Engineer: The target is a DUF86 domain-containing protein from Methanomicrobiales.

Target sequence: MSEKRDLRIFLTDILNATDKIIRYNQEKDSSQNVSTDKDLEAIIYNLLVLGEATRSIPEDFREEHPEIPWKRMVGMRDKLIHQYWGMQQVTIWNTITRDIPDLREKIRKIIDNYSDRE

Starting minibinder: MTEMEKVIESIVKRHIKEMGAEKYTPEDKSKISRAVIAELEKKYGSVSPEEIVATYRFMRKYLNQ

Folding the sequences together gives this model.
Amino acid sequence: MSEKRDLRIFLTDILNATDKIIRYNQEKDSSQNVSTDKDLEAIIYNLLVLGEATRSIPEDFREEHPEIPWKRMVGMRDKLIHQYWGMQQVTIWNTITRDIPDLREKIRKIIDNYSDRE
Amino acid sequence: MTEMEKVIESIVKRHIKEMGAEKYTPEDKSKISRAVIAELEKKYGSVSPEEIVATYRFMRKYLNQ
């Protein structure tokens, strides 16, 4: 299996995780903030999945795409482990509402261009 | 419940008992979750997103969160 096919899998995993985070956040907006602990748990799970998938992206590919906050994404697991119980809602909220949609759009463009080059 | 989830549950309960606080601050809970995850990393080499979330879920269960 080629390195390019593995890269596409990891980028797709990142995209899917961002889609899920955005969807879970939208579903709660009509009722409450992060309306239940289960909704937050689902969002946190997908942030962890995103961070794990990012660790599999080759460093030279990351260097080609400085528009992506690779170091922040790679550090997501450690940040959540250290901060989950004392995490301020405003900090997570900015990640979910601003950083994740921006990331999704950038990753989608990369995937589209990657498929065109093949 | 999976065998790994049973292991995680047991480790979580032990760390809660060992701290033995009357009330748990967010910093106390963070110390517990970090200790649980570190123990799992030592035993198994890595801790997946599913296992991290399971740790939090068992802690919420036994700390009445």

Analyst: All structures and outcomes here are computed predictions, untested by experiment.

Engineer: True or false: the binder mutant R34→T + Y56→L is predicted to outperform the starting design.

Analyst: True, and it becomes the incumbent. On binder helix 2, T34 touches target H82, as arginine did. On helix 3, L56 gives up tyrosine's hydrogen bond to the target's L80 backbone but stays against its Y84 and W85, rings that suit a nonpolar neighbour. Binder S33 gains a hydrogen bond to the target's I81 backbone. Neither mutation can be credited alone.

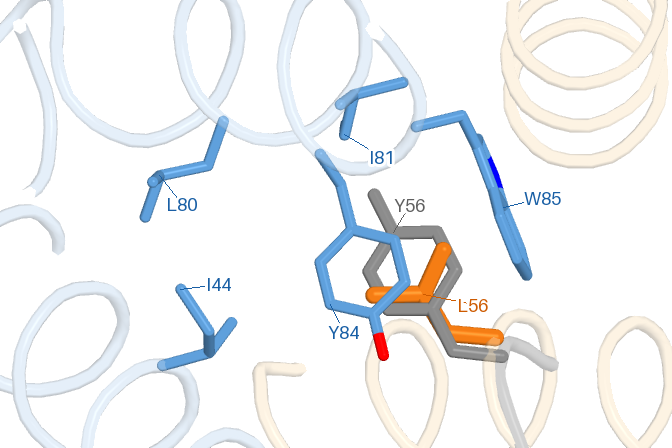
Y56→L near target L80, Y84 and W85, with the old side chain gray, the new one orange and target residues blue. Throughout, dashed lines are the polar contacts of just the one model drawn; only those that persist from model to model count as bonds in the text.

Engineer: Does I37→R + E50→F improve predicted binding?

Analyst: No, it makes it worse. On helix 2, R37 still touches target I81 and forms a salt bridge with target D78, but brings positive charge close to target R77, which loses its salt bridge to binder E41. On helix 3, F50 only grazes target Y45, where glutamate made a hydrogen bond. Either change could be costly.

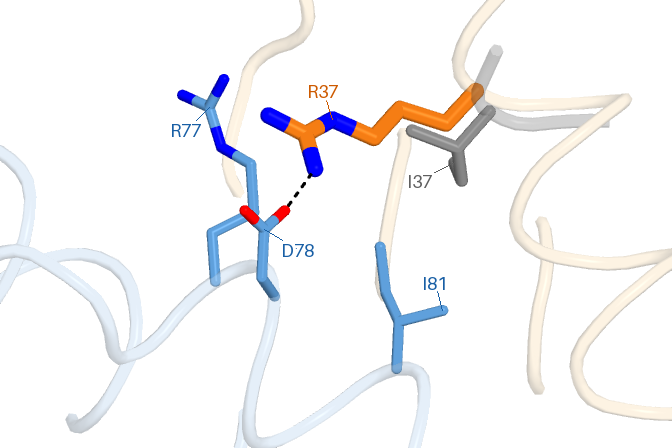
I37→R beside target R77, D78 and I81.

Engineer: Is modelled binding enhanced by S30→R + V53→I?

Analyst: No, it is essentially unaltered, so the incumbent stays. On helix 3, the larger I53 adds target I44 and L48 to valine's contacts with target E41 and Y45. On helix 2, R30 rests against target H82 without serine's hydrogen bond to its backbone. The gain and loss may cancel.

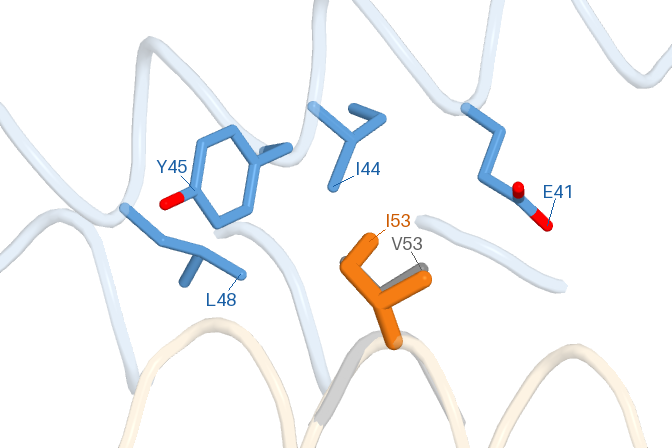
V53→I among target E41, I44, Y45 and L48.

Engineer: True or false: L56→Y + R57→K is expected to outperform the incumbent.

Analyst: False, it underperforms. Tyrosine recovers its bond to the target's L80 backbone, but binder S33 loses its bond to target I81, and binder I52 its contact there. Next along helix 3, K57 touches target E41 without arginine's salt bridge, so keeping a charge does not guarantee keeping its pairing.

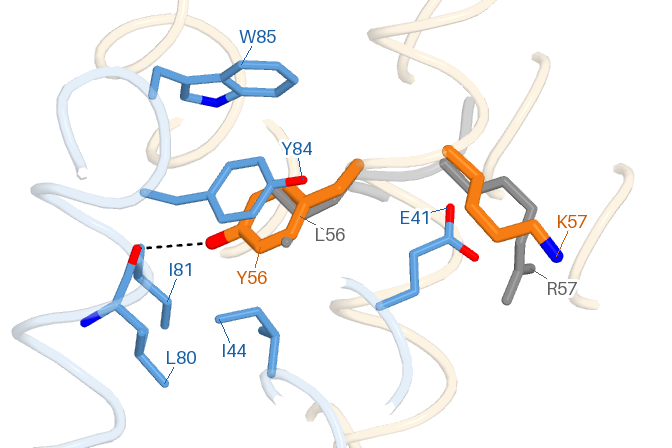
L56→Y + R57→K with target E41, L80, I81, Y84 and W85.

Engineer: Does E50→M + L56→M improve computed binding?

Analyst: Yes, and both mutations carry forward. M50 lies against target Y45 without glutamate's hydrogen bond. M56 keeps leucine's contacts with target Y84 and W85 and also reaches target I44 and L80. Flexible, nonpolar methionines may fit well enough to outweigh that lost bond and another between binder R60 and target Y84, though their contributions cannot be separated.

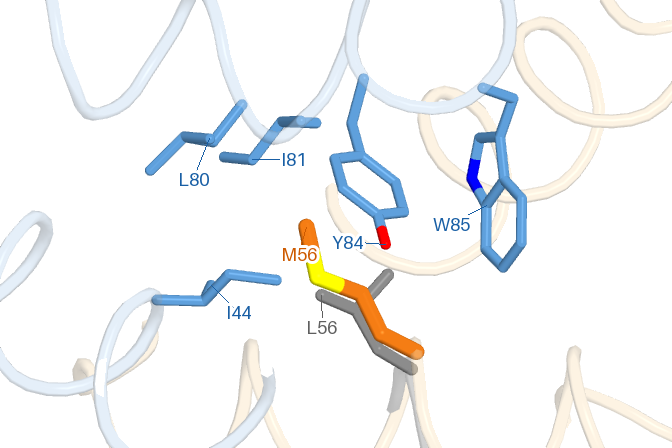
L56→M among target I44, L80, Y84 and W85.

Engineer: Is predicted binding enhanced by P49→M + M50→Y?

Analyst: No, diminished. Early in binder helix 3, P49 nestles against target Y45, L48, V49 and E52, and methionine loses the last of these. Y50 hardly meets target Y45, and binder M56 slips off target L80. The bulkier pair may seat the helix less well.

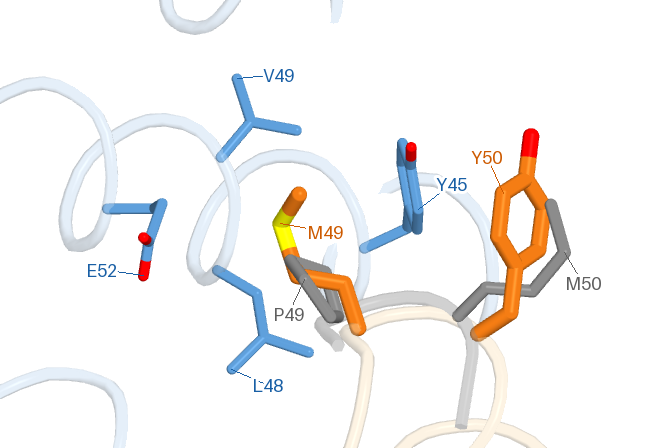
P49→M + M50→Y facing target Y45, L48, V49 and E52.

Engineer: True or false: P49→H + V53→L is predicted to bind better than the incumbent.

Analyst: False, it does far worse. H49 keeps proline's neighbours and adds a hydrogen bond to the target's L48 backbone. L53 touches target E41 and I44 but lacks valine's contact with target Y45. These contacts do not readily explain so large a drop.

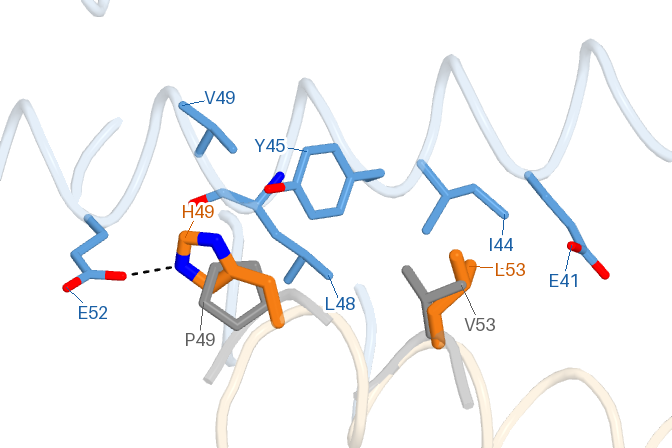
P49→H + V53→L with target E41, I44, Y45 and L48.

Engineer: Does T34→N + R57→V improve modelled binding?

Analyst: No, it worsens it. In the incumbent, T34 both hydrogen-bonds to target H82 and sits snugly against it, whereas asparagine keeps only the bond. Uncharged V57 touches target E41 but cannot replace the salt bridge, and binder M56 loses target L80. Any of these losses might matter.

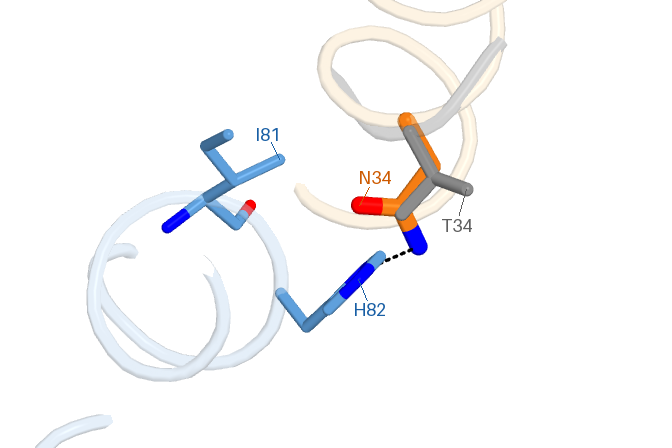
T34→N beside target I81 and H82.

Engineer: Is predicted binding enhanced by P49→A alone?

Analyst: No, it is reduced. Alanine retains target Y45 and L48 but no longer reaches target V49 and E52. Proline's ring probably covers this patch more fully.

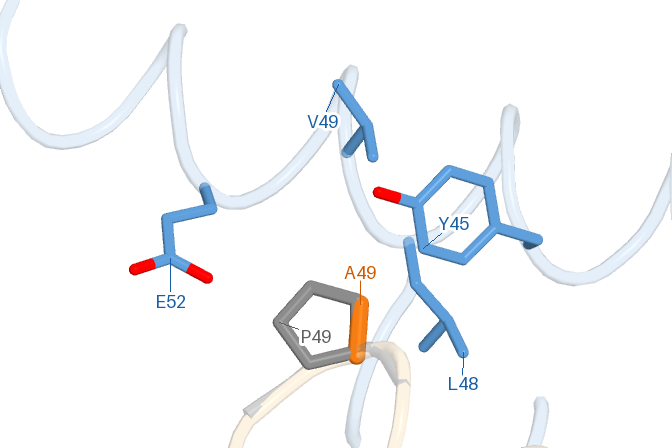
P49→A opposite target Y45, L48, V49 and E52.

Engineer: True or false: S30→F + I37→A is expected to beat the incumbent.

Analyst: False, it falls far short. F30 leans on target I81 and H82, but its side chain cannot make serine's bond to the backbone. A37 loses isoleucine's hold on target I81. Binder T34 also leaves target H82, and binder S33 switches its bond from target I81 to W85. Together the mutations seem to unsettle helix 2.

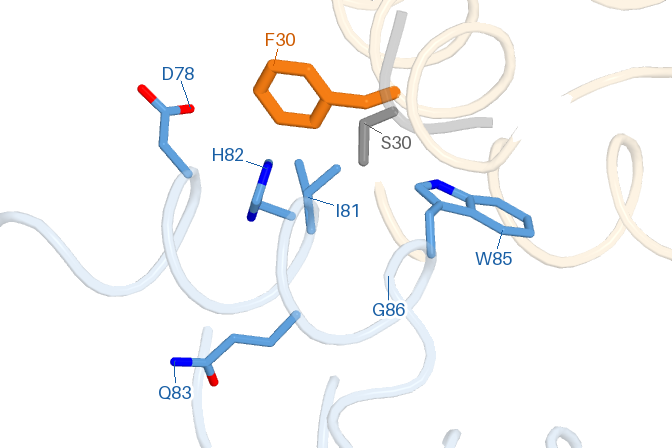
S30→F near target I81, H82 and W85.

Engineer: Does I52→W improve computed binding?

Analyst: No, it makes it far worse. On helix 3, isoleucine touches target L48, R77 and I81. Tryptophan trades target R77 for I44 and Y84, and bonds to the target's I81 backbone. Meanwhile binder S30, S33 and T34 all lose their hydrogen bonds to the target, suggesting that the big ring displaces helix 2.

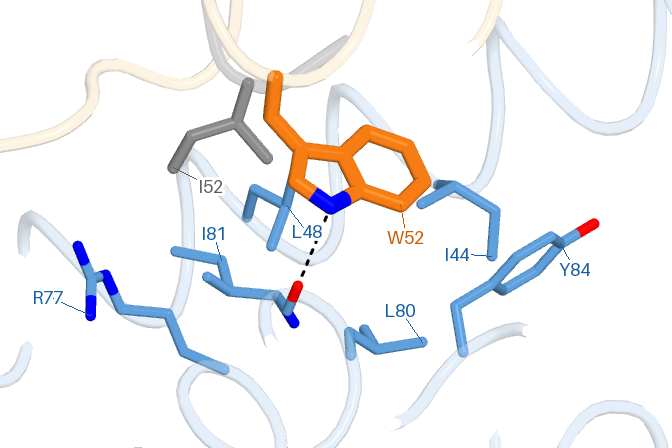
I52→W among target I44, L48, R77, I81 and Y84.

Engineer: Is modelled binding enhanced by P49→I?

Analyst: No, diminished. Isoleucine meets the same target residues as proline, though binder M56 loses target L80. Coverage alone therefore seems insufficient. Proline's rigid ring, well suited to the start of a helix, may help position helix 3.

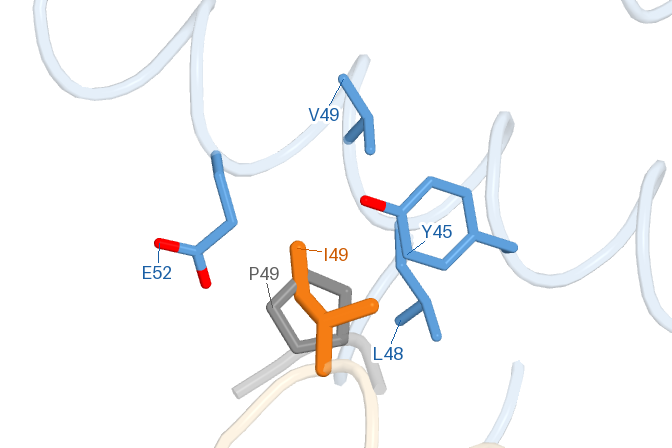
P49→I beside target Y45, L48, V49 and E52.

Engineer: True or false: S30→V + S33→I is predicted to outperform the incumbent.

Analyst: False, it underperforms. V30 touches target H82 and W85, and I33 touches target I81 and W85, but both lack the hydroxyl that bonded each serine to the target's backbone. Binder T34 also loses target H82, and binder I52 loses target I81. This stretch of backbone appears to prefer polar partners.

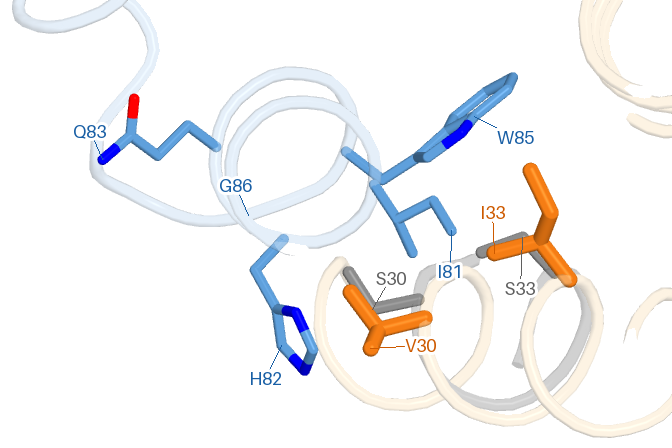
S30→V + S33→I along target I81, H82 and W85.

Engineer: Does K29→D + M56→A improve predicted binding?

Analyst: No, it makes it much worse. On helix 2, lysine's long chain lies against target W85, which aspartate scarcely reaches. A56 keeps target Y84 and W85 but loses target I44 and L80, probably leaving a gap. Binder R60 also moves its salt bridge from target E41 to D37. Both shortenings may contribute.

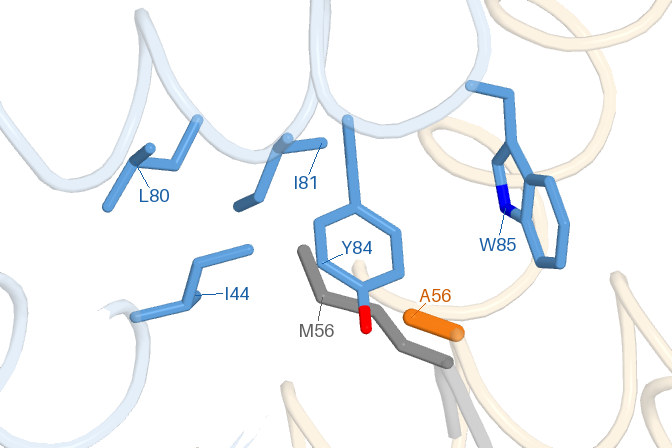
M56→A with target I44, L80, Y84 and W85.

Engineer: Is computed binding enhanced by S33→Q?

Analyst: Yes, enhanced, and this mutant becomes the incumbent. Glutamine keeps serine's hydrogen bond to the target's I81 backbone, adds one to its L80 backbone, and both bonds to and touches its W85. The longer reach and amide group probably explain the gain. Binder V47, in a loop, also gains a backbone bond to target R77, although binder M56 loses target W85 and binder R60 loses its salt bridge to target E41.

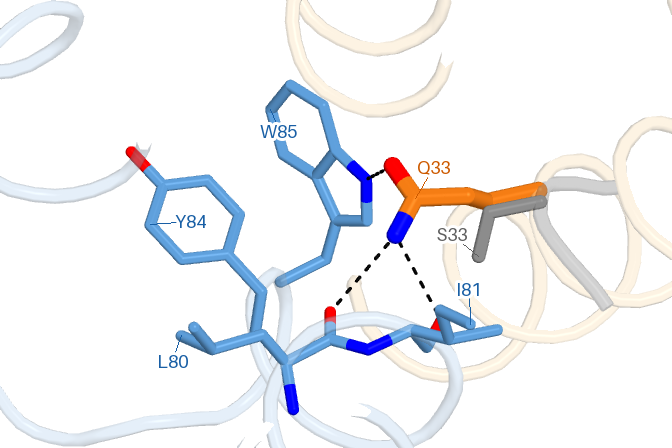
S33→Q beside target L80, I81, Y84 and W85.

Engineer: True or false: I52→V is expected to outperform the incumbent.

Analyst: False, the two roughly tie, and I52 stays. Valine keeps target L48 and I81 but loses target R77, while binder R60 regains its salt bridge to target E41. A small trim here seems tolerated.

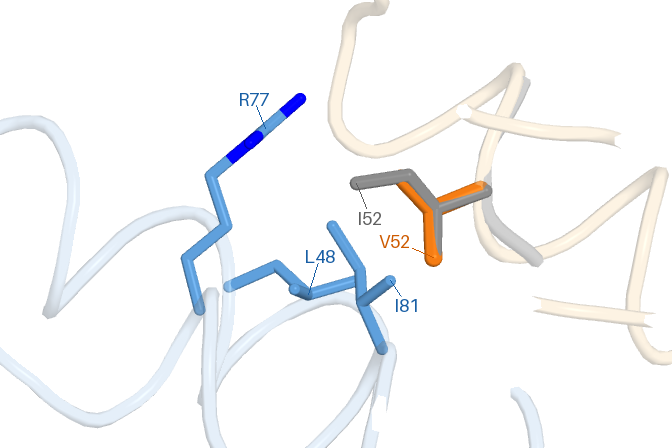
I52→V near target L48, R77 and I81.

Engineer: Which design is best overall?

Analyst: The one carrying S33→Q + R34→T + E50→M + Y56→M. It is predicted to bind far better than the start, with a confidently modelled interface.

Final sequence: MTEMEKVIESIVKRHIKEMGAEKYTPEDKSKIQTAVIAELEKKYGSVSPMEIVATMRFMRKYLNQ

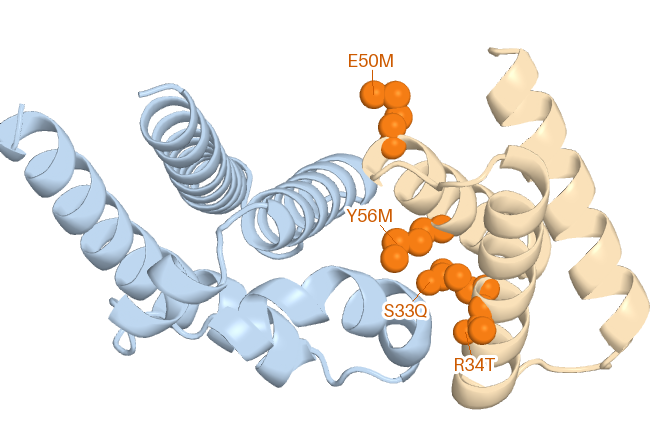
The final complex, with the target pale blue, the binder pale orange and side chains that differ from the start as orange spheres.

Engineer: What does this target want from a binder?

Analyst: On binder helix 2, the predictions favor polar S30, Q33 and T34, hydrogen-bonding along the target's L80 to W85 stretch, largely to its backbone. Around them, a long K29 covers target W85, nonpolar I37 meets target I81, and binder E41 pairs with target R77.

On helix 3, they favor fitted nonpolar side chains: proline at 49, methionine at 50 and valine at 53 around target Y45, isoleucine or valine at 52 against target L48 and I81, and methionine at 56 reaching target I44 and L80. Binder R57 and R60 supply positive charge for target E41 and D37.

They argue against replacing binder P49 or putting tryptophan at 52. With less certainty, since the mutations come in pairs, they also disfavor nonpolar residues at 30 and 33, aromatic rings at 50, alanine at 37 or 56, positive charge beside target R77, and losing binder R57's salt bridge.